# Fitting an antibody to a mixed surface on an Ig-like domain

How can one binder cover oily side chains while accommodating the charges around them? This site on an Ig-like domain-containing protein poses that problem: its strands expose methionine, leucine and phenylalanine, while its loops mix prolines and other nonpolar residues with mostly positive charges.

Target sequence: MTAGFLHFSILFGVLSVCSGSRLRQEDSPPRIVEHPSDLIVSKGEPATLNCKAEGRPTPTVEWYKDGERVETDKEDPRSHRMLLPTGSLFFLRIVHGRKSKPDEGVYVCVARNYLGEAVSHNASLEVASKCSLSL

Starting antibody Fv: VH: QVQLVQSGAEVKKPGASVKVSCKASGYTSNKYQNNWMRQAPGQGLEWMGWIFSTTLLTTYADKFQGRVTFTLDTSISTAYMELSRLRSDDTAVYYCARIPFLIGGRWAISIWGQGTLVTVSS VL: DVVMTQSPLSLPVTLGQPASISCRSSQSLVDEDGDNLLHWYLQKPGQSPQLLIYEASNRFSGVPDRFSGSGSGTDFTLKISRVEAEDVGVYYCMQNLFIPYTFGQGTKLEIK

Folding the sequences together gives this model.
């Protein structure tokens, strides 16, 4: 817990002081190792925005769409978005109506542990308005 | 034409486990939701849960949570349902069925296996 | 859990006459798209269920046009304009907007 979060840039300035100690490599801040990519999907189909984070302890992952936290709580029986164990955001079926376009937007995943947080690149999710892709 | 062919009928004792297979033949999308239902003799249909082909994410109805496991072997186009700690009231025909996400049918379960009778008797 | 209630549970019908089956859900089945995630199935004697109507009103491929579905929200109806001998079986409504997915009790259609 303590040794893994020390900032090594300070150690560069005092190399001679820290030469006799070893840093434990058990804990580390989060790092996004797989960022989400832009996605074009059809209404009513399943979809996945990928995100994989590494860190020690294993980071928790949350998603934001257009700056607002994406709800993935299973207590809501209407929830169609699920957080996968890997950190990816899974849509059971893409919802896209004339007035309500709840799934379309710009997404980021955020990974957190007690040592910090990491934020992914932006990824846009767009819903095709026609089935022209199948033609 | 997609068909789902299930394994044959089974007779089990209380406390045992059963594993039902469901093999797809014909052209199919790599995106589908594989559902399992059961139907006790003379009764209606009861949903047990699903598994998604892309993510292998599973959801089980609460009454089966802890006793049922769904798996997929995409290399042989086969879904499996394993139900453990069988009781006599688990006697039913078990169906696999899929949402294939085709233009017709969209989010509806539209492809059904022929059913597998599992009889649990002492 | 969303409760699906069918009426009637037994439906004797004279050949060539119309039939109507009601399905009511304990919660609205309208999604954010405005689509109703309510589907109708027929289970003929000794067979697996087969899809008839999806999303309340759309006939599935190969289903005769004497079958039609209507309704929205919590109240849905399946109609058969002229019952034929091959229509005998048990009809189920089913919702898959909410987990767990749930079926109605079934309506057994018989020829008088």
């Amino acid at each position: 817990m303590t040794a893994g979060f020390l900032h090594f840039s300070i150690l560069f300035g005092v190399l001679s002081v820290c030469s006799g100690s070893r840093l434990r490599q058990e804990d580390s801040p989060p790092r996004i190792v797989e960022h989400p990519s832009d996605l074009i999907v059809s209404k009513g189909e399943p979809a996945t925005l990928n995100c994989k984070a590494e860190g020690r302890p294993t980071p928790t992952v949350e998603w934001y769409k257009d700056g607002e936290r994406v709800e993935t709580d299973k207590e809501d029986p209407r929830s169609h978005r699920m957080l996968l164990p890997t950190g990816s955001l899974f849509f059971l079926r893409i919802v896209h109506g004339r007035k309500s376009k709840p799934d379309e937007g710009v997404y980021v995943c955020v990974a957190r542990n007690y040592l910090g947080e990491a934020v992914s690149h932006n990824a846009s999710l767009e819903v095709a308005s026609k089935c022209s892709l199948s033609l | 034409q997609v068909q789902l062919v299930q394994s044959g009928a089974e007779v089990k004792k209380p406390g045992a486990s059963v594993k039902v297979s469901c093999k797809a033949s014909g052209y199919t999308s790599n995106k589908y939701q594989n559902n399992w239902m059961r139907q006790a003799p003379g009764q209606g249909l009861e949903w047990m849960g699903w598994i998604f082909s892309t993510t292998l994410l599973t959801t089980y109805a609460d009454k089966f949570q802890g006793r049922v496991t769904f798996t997929l072997d995409t290399s042989i186009s086969t879904a499996y349902m394993e139900l453990s700690r069988l009781r006599s009231d688990d006697t039913a025909v078990y169906y696999c069925a899929r949402i294939p996400f085709l233009i017709g049918g969209r989010w509806a379960i539209s492809i059904w296996g022929q059913g597998t009778l599992v009889t649990v008797s002492s | 859990d969303v409760v699906m209630t069918q009426s009637p549970l037994s439906l004797p019908v004279t050949l060539g006459q119309p039939a109507s089956i009601s399905c009511r859900s304990s919660q609205s089945l309208v999604d954010e798209d405005g689509d109703n995630l309510l589907h109708w199935y027929l289970q003929k004697p000794g067979q697996s269920p087969q899809l008839l109507i999806y999303e309340a009103s759309n006939r599935f491929s190969g289903v005769p046009d004497r079958f039609s579905g209507s309704g929205s929200g919590t109240d849905f109806t399946l109609k058969i304009s002229r019952v034929e001998a091959e229509d005998v079986g048990v009809y189920y409504c089913m919702q898959n907007l909410f987990i767990p997915y749930t079926f109605g009790q079934g309506t057994k259609l018989e020829i008088k």

Binder residues are labelled HC (heavy chain) or LC (light chain), and unlabelled residues are the target's. Numbering is sequential along each chain. Each candidate in this ranked series makes one edit to the running best, initially the starting design. All structures and binding changes are computed predictions rather than measurements.

## 1. LC Glu32 to Asp

Which word fits predicted binding with LC Glu32 to Asp: stronger or weaker?

Result: Much weaker. In CDR-L1, glutamate rests against the target's Pro102; with aspartate, no reliable bound structure emerges. The charge is unchanged, so the shorter side chain may put it somewhere unfavourable.

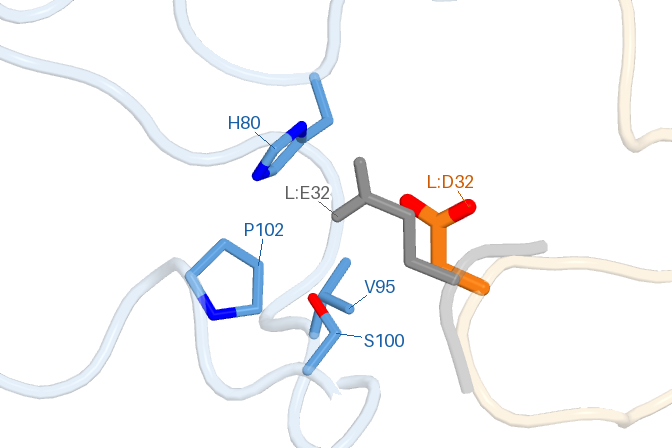
LC Glu32 (gray) to Asp (orange) is shown with target His80, Val95, Ser100 and Pro102 (blue). Dashes in these pictures mark polar contacts in a single prediction; the text counts only contacts that most of the models share.

## 2. LC Phe98 to Val

Is binding lost with LC Phe98 to Val?

Result: No, it is predicted to be preserved. The CDR-L3 ring lies against Pro77 and Arg78. Valine keeps only Pro77, and LC Val30 loses its backbone hydrogen bond to Arg78, suggesting these Arg78 contacts are dispensable. The edit is not kept.

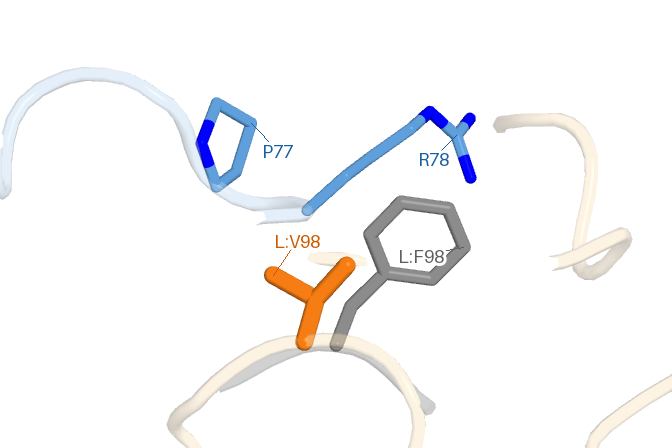
LC Phe98 to Val appears beside target Pro77 and Arg78.

## 3. LC Asp33 to His

True or false: with LC Asp33 to His, the candidate binds less tightly than the running best.

Result: True, predicted binding weakens. This CDR-L1 aspartate forms a salt bridge with Lys43, nestles against Val95, His96 and Gly97, and hydrogen-bonds to the His96 backbone. Histidine leaves the binding arrangement uncertain; its ring probably cannot replace a compact carboxylate.

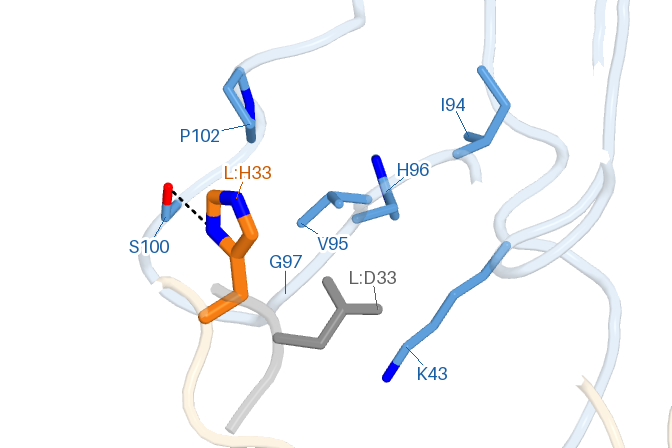
LC Asp33 to His is shown with target Lys43, Val95, His96 and Gly97.

## 4. HC Phe101 to Trp

If we change HC Phe101 to Trp, does the binder hold on any differently?

Result: Not really, in the prediction. The larger CDR-H3 ring reaches Glu45 as well as Pro46. HC Trp50 gains contact with Met82 and LC Ile99 a backbone hydrogen bond with Pro77, while LC Leu37 leaves Arg93. The rearrangement brings no clear advantage, so phenylalanine stays.

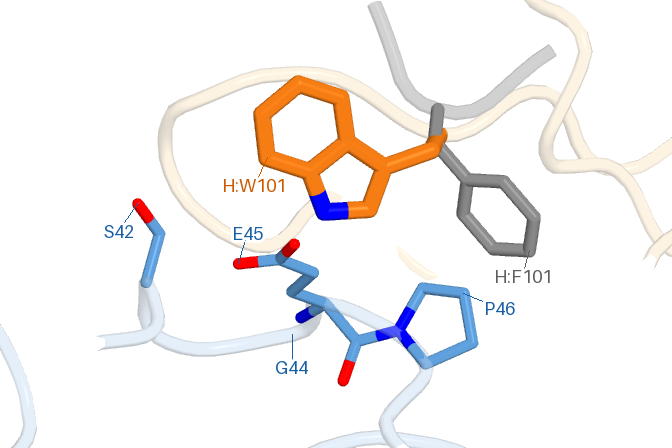
HC Phe101 to Trp appears beside target Glu45 and Pro46.

## 5. LC Leu97 to Phe

Does LC Leu97 to Phe favour or disfavour binding?

Result: It is predicted to do neither. Both side chains only graze Pro77, Arg78 and Arg93 from CDR-L3, so the ring apparently finds little extra to cover. LC Val30 loses its hydrogen bond to Arg78, and the running best stands.

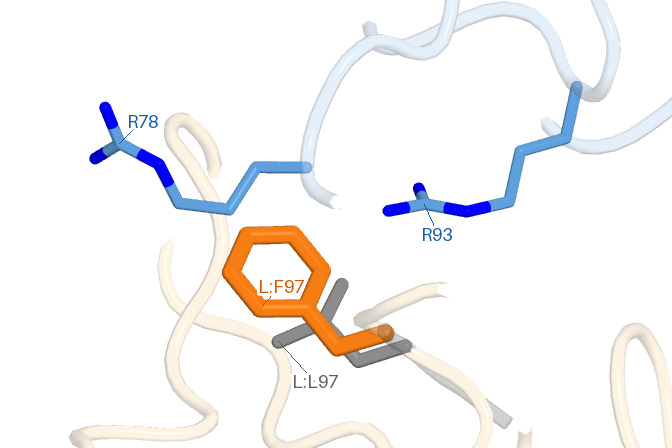
LC Leu97 to Phe is shown with target Arg78 and Arg93.

## 6. LC Asp33 to Glu

Is binding stronger or weaker with LC Asp33 to Glu?

Result: Far weaker, as modelled. Aspartate engages Lys43 and the His96 backbone, whereas glutamate yields no dependable complex. Negative charge alone seems insufficient: the extra methylene may spoil a close fit against the target loop.

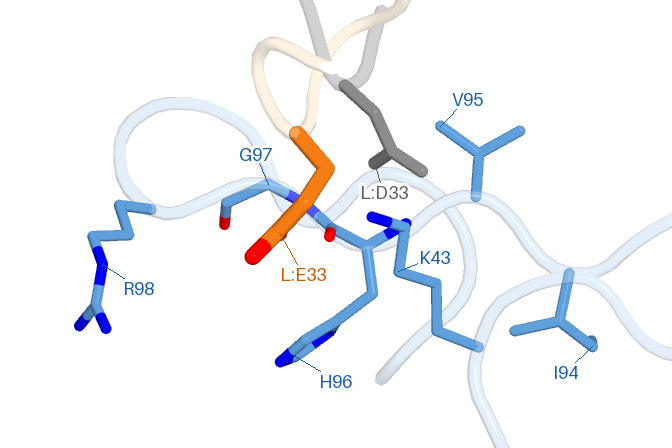
LC Asp33 to Glu appears with target Lys43, Val95, His96 and Gly97.

## 7. HC Thr55 to Val

Is binding lost with HC Thr55 to Val?

Result: No, predicted binding holds steady. Either CDR-H2 side chain sits against Leu84 and Phe90 on the target's strands, although LC Val30 loses its bond to Arg78. Shape probably matters more than the hydroxyl on this oily patch. Threonine stays.

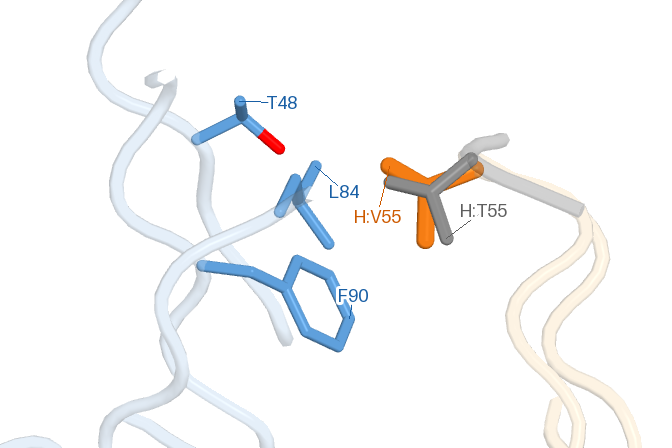
HC Thr55 to Val is shown with target Thr48, Leu84 and Phe90.

## 8. LC Leu37 to Val

True or false: LC Leu37 to Val loosens binding.

Result: False; computed binding is roughly equal. Leucine in CDR-L1 leans on Arg93, which the shorter valine hardly reaches, and HC Trp107 loses contact with Leu92. Neither contact appears essential. The edit is not carried forward.

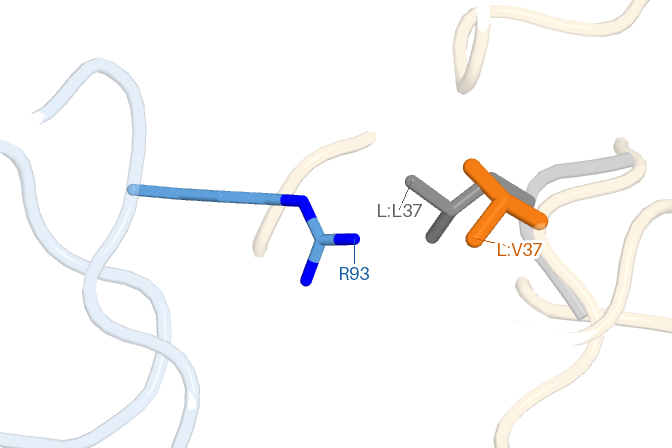
LC Leu37 to Val appears beside target Arg93.

## 9. HC Thr54 to Ile

If we change HC Thr54 to Ile, does the binder's hold change?

Result: Yes, it is predicted to slacken greatly. This CDR-H2 threonine only brushes Phe90, yet the isoleucine candidate cannot be placed confidently on the target. The contacts do not explain this; added bulk or the missing hydroxyl could be responsible.

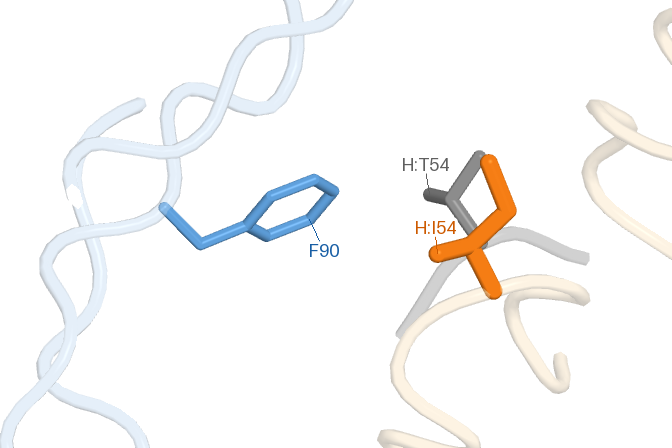
HC Thr54 to Ile is shown with target Phe90.

## 10. HC Leu102 to Asp

Does HC Leu102 to Asp favour or disfavour binding?

Result: Neither, by prediction. This CDR-H3 position makes no consistent target contact with either residue. Elsewhere, HC Lys31 gains a hydrogen bond to the Pro46 backbone, while losses include the salt bridge from LC Asp33 to Lys43. The running best is unchanged.

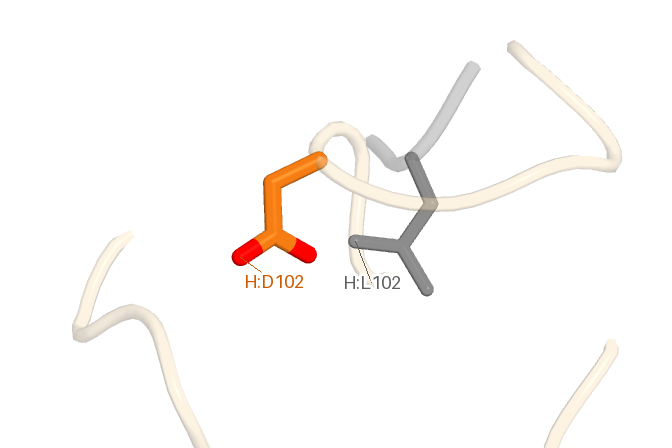
HC Leu102 to Asp is shown with the old binder overlaid on the new pose and no target residue near enough to draw.

## 11. LC Glu32 to Ser

Which describes binding with LC Glu32 to Ser: stronger or weaker?

Result: Neither; it is expected to be about equal. Serine trades glutamate's packing against Pro102 for glancing contact with Val95, Ser100 and Pro102. Charge and length both seem optional, which suggests aspartate's problem here is a misplaced carboxylate. Glutamate stays.

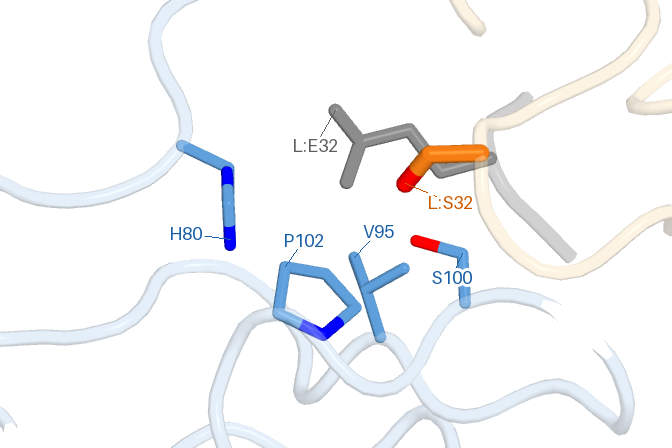
LC Glu32 to Ser appears with target His80, Val95, Ser100 and Pro102.

## 12. HC Thr54 to Val

Is binding lost with HC Thr54 to Val?

Result: Yes, predicted binding declines sharply. Threonine's faint contact with Phe90 gives way to an uncertain complex. Valine nearly matches threonine in size and, like isoleucine, lacks its hydroxyl. That group may therefore help shape the binder's own loop.

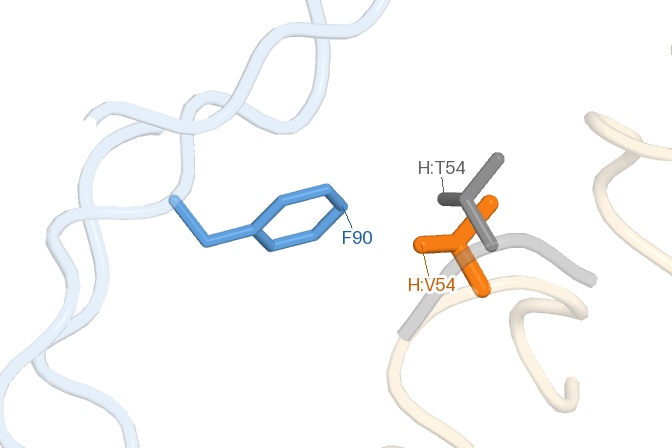
HC Thr54 to Val is shown beside target Phe90.

## 13. LC Asp33 to Leu

True or false: with LC Asp33 to Leu, the candidate binds less tightly than the running best.

Result: True, as computed. Leucine branches like aspartate, but its side chain can neither pair with Lys43 nor hydrogen-bond to the His96 backbone, and no convincing complex emerges. Taken with histidine and glutamate, this suggests a need for both polarity and short reach.

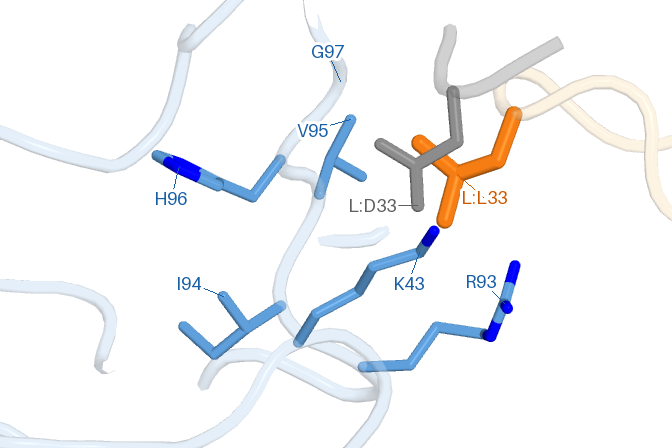
LC Asp33 to Leu appears with target Lys43, Val95, His96 and Gly97.

## 14. HC Lys31 to Met

If we change HC Lys31 to Met, does the binder hold on differently?

Result: Yes, its predicted hold is far weaker. The CDR-H1 lysine forms a salt bridge with Glu45 and lies along Pro46. Methionine, similarly slender but uncharged, gives no trustworthy placement, so the charge pair is probably important.

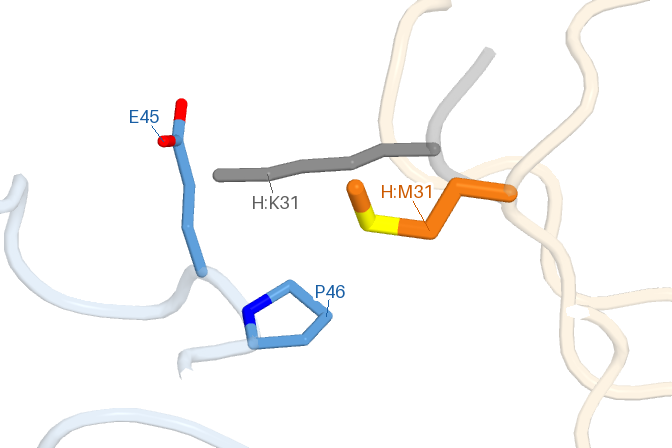
HC Lys31 to Met is shown with target Glu45 and Pro46.

## 15. HC Phe52 to Tyr

Does HC Phe52 to Tyr favour or disfavour binding?

Result: It favours predicted binding, and this candidate becomes the running best. The CDR-H2 ring still covers Pro46, Phe90 and Leu92, and tyrosine adds a hydrogen bond to the Leu92 backbone. Satisfying a polar group within an oily patch plausibly explains the gain, although LC Asp33 loses contact with Gly97.

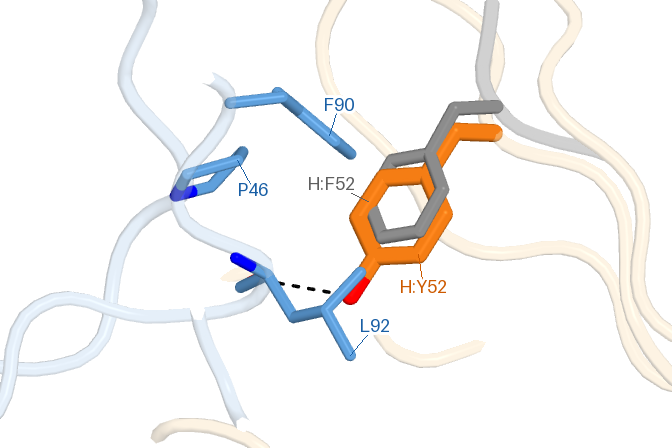
HC Phe52 to Tyr appears with target Pro46, Phe90 and Leu92.

## 16. HC Trp107 to Phe

Is binding stronger or weaker with HC Trp107 to Phe?

Result: Stronger, as modelled, so the edit is kept. Both CDR-H3 rings press against Arg93, and neighbouring HC Arg106 now packs against Lys43 despite their like charges. The smaller ring may let the loop settle better, though the contacts do not establish this.

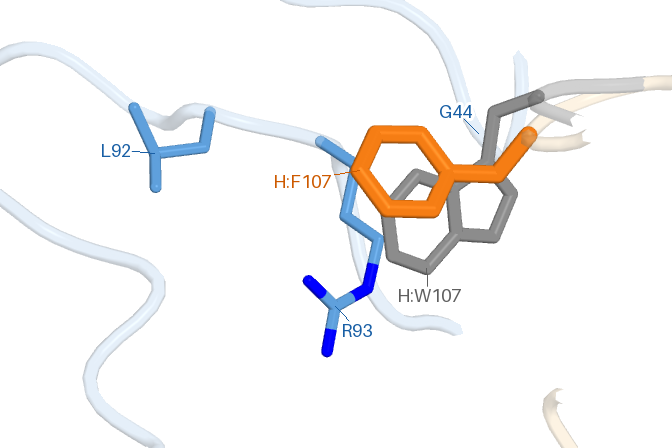
HC Trp107 to Phe is shown with target Gly44, Leu92 and Arg93.

## What does this target want from a binder?

The overall best design combines HC Phe52 to Tyr with HC Trp107 to Phe. It is predicted to bind far better than the start, with a confidently modelled interface.

Final sequence: VH: QVQLVQSGAEVKKPGASVKVSCKASGYTSNKYQNNWMRQAPGQGLEWMGWIYSTTLLTTYADKFQGRVTFTLDTSISTAYMELSRLRSDDTAVYYCARIPFLIGGRFAISIWGQGTLVTVSS VL: DVVMTQSPLSLPVTLGQPASISCRSSQSLVDEDGDNLLHWYLQKPGQSPQLLIYEASNRFSGVPDRFSGSGSGTDFTLKISRVEAEDVGVYYCMQNLFIPYTFGQGTKLEIK

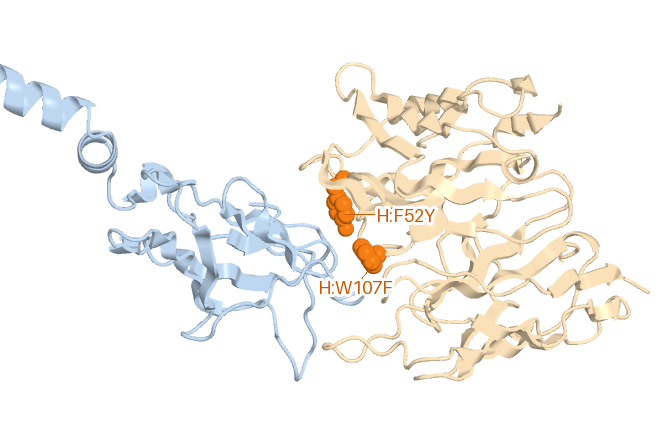
The final complex shows the target in pale blue, the binder in pale orange and the edited side chains as orange spheres.

The predictions favour nonpolar cover for Pro46, Met82, Phe90 and Leu92, supplied by HC Trp50, HC Leu57 and HC Tyr52, whose hydroxyl also reaches the target backbone. Against Arg93, they prefer phenylalanine to tryptophan at HC position 107.

Around that patch they favour complementary charges: HC Lys31 facing Glu45, and an acidic CDR-L1 facing Lys43 and Arg93, with the short LC Asp33 fitted against the His96 backbone. They argue against replacing that aspartate, removing the charge of HC Lys31, putting aspartate at LC position 32, or making HC Thr54 nonpolar, however slight its contact. HC positions 55, 101 and 102 and LC positions 37, 97 and 98 tolerate the edits tried, without predicted gain.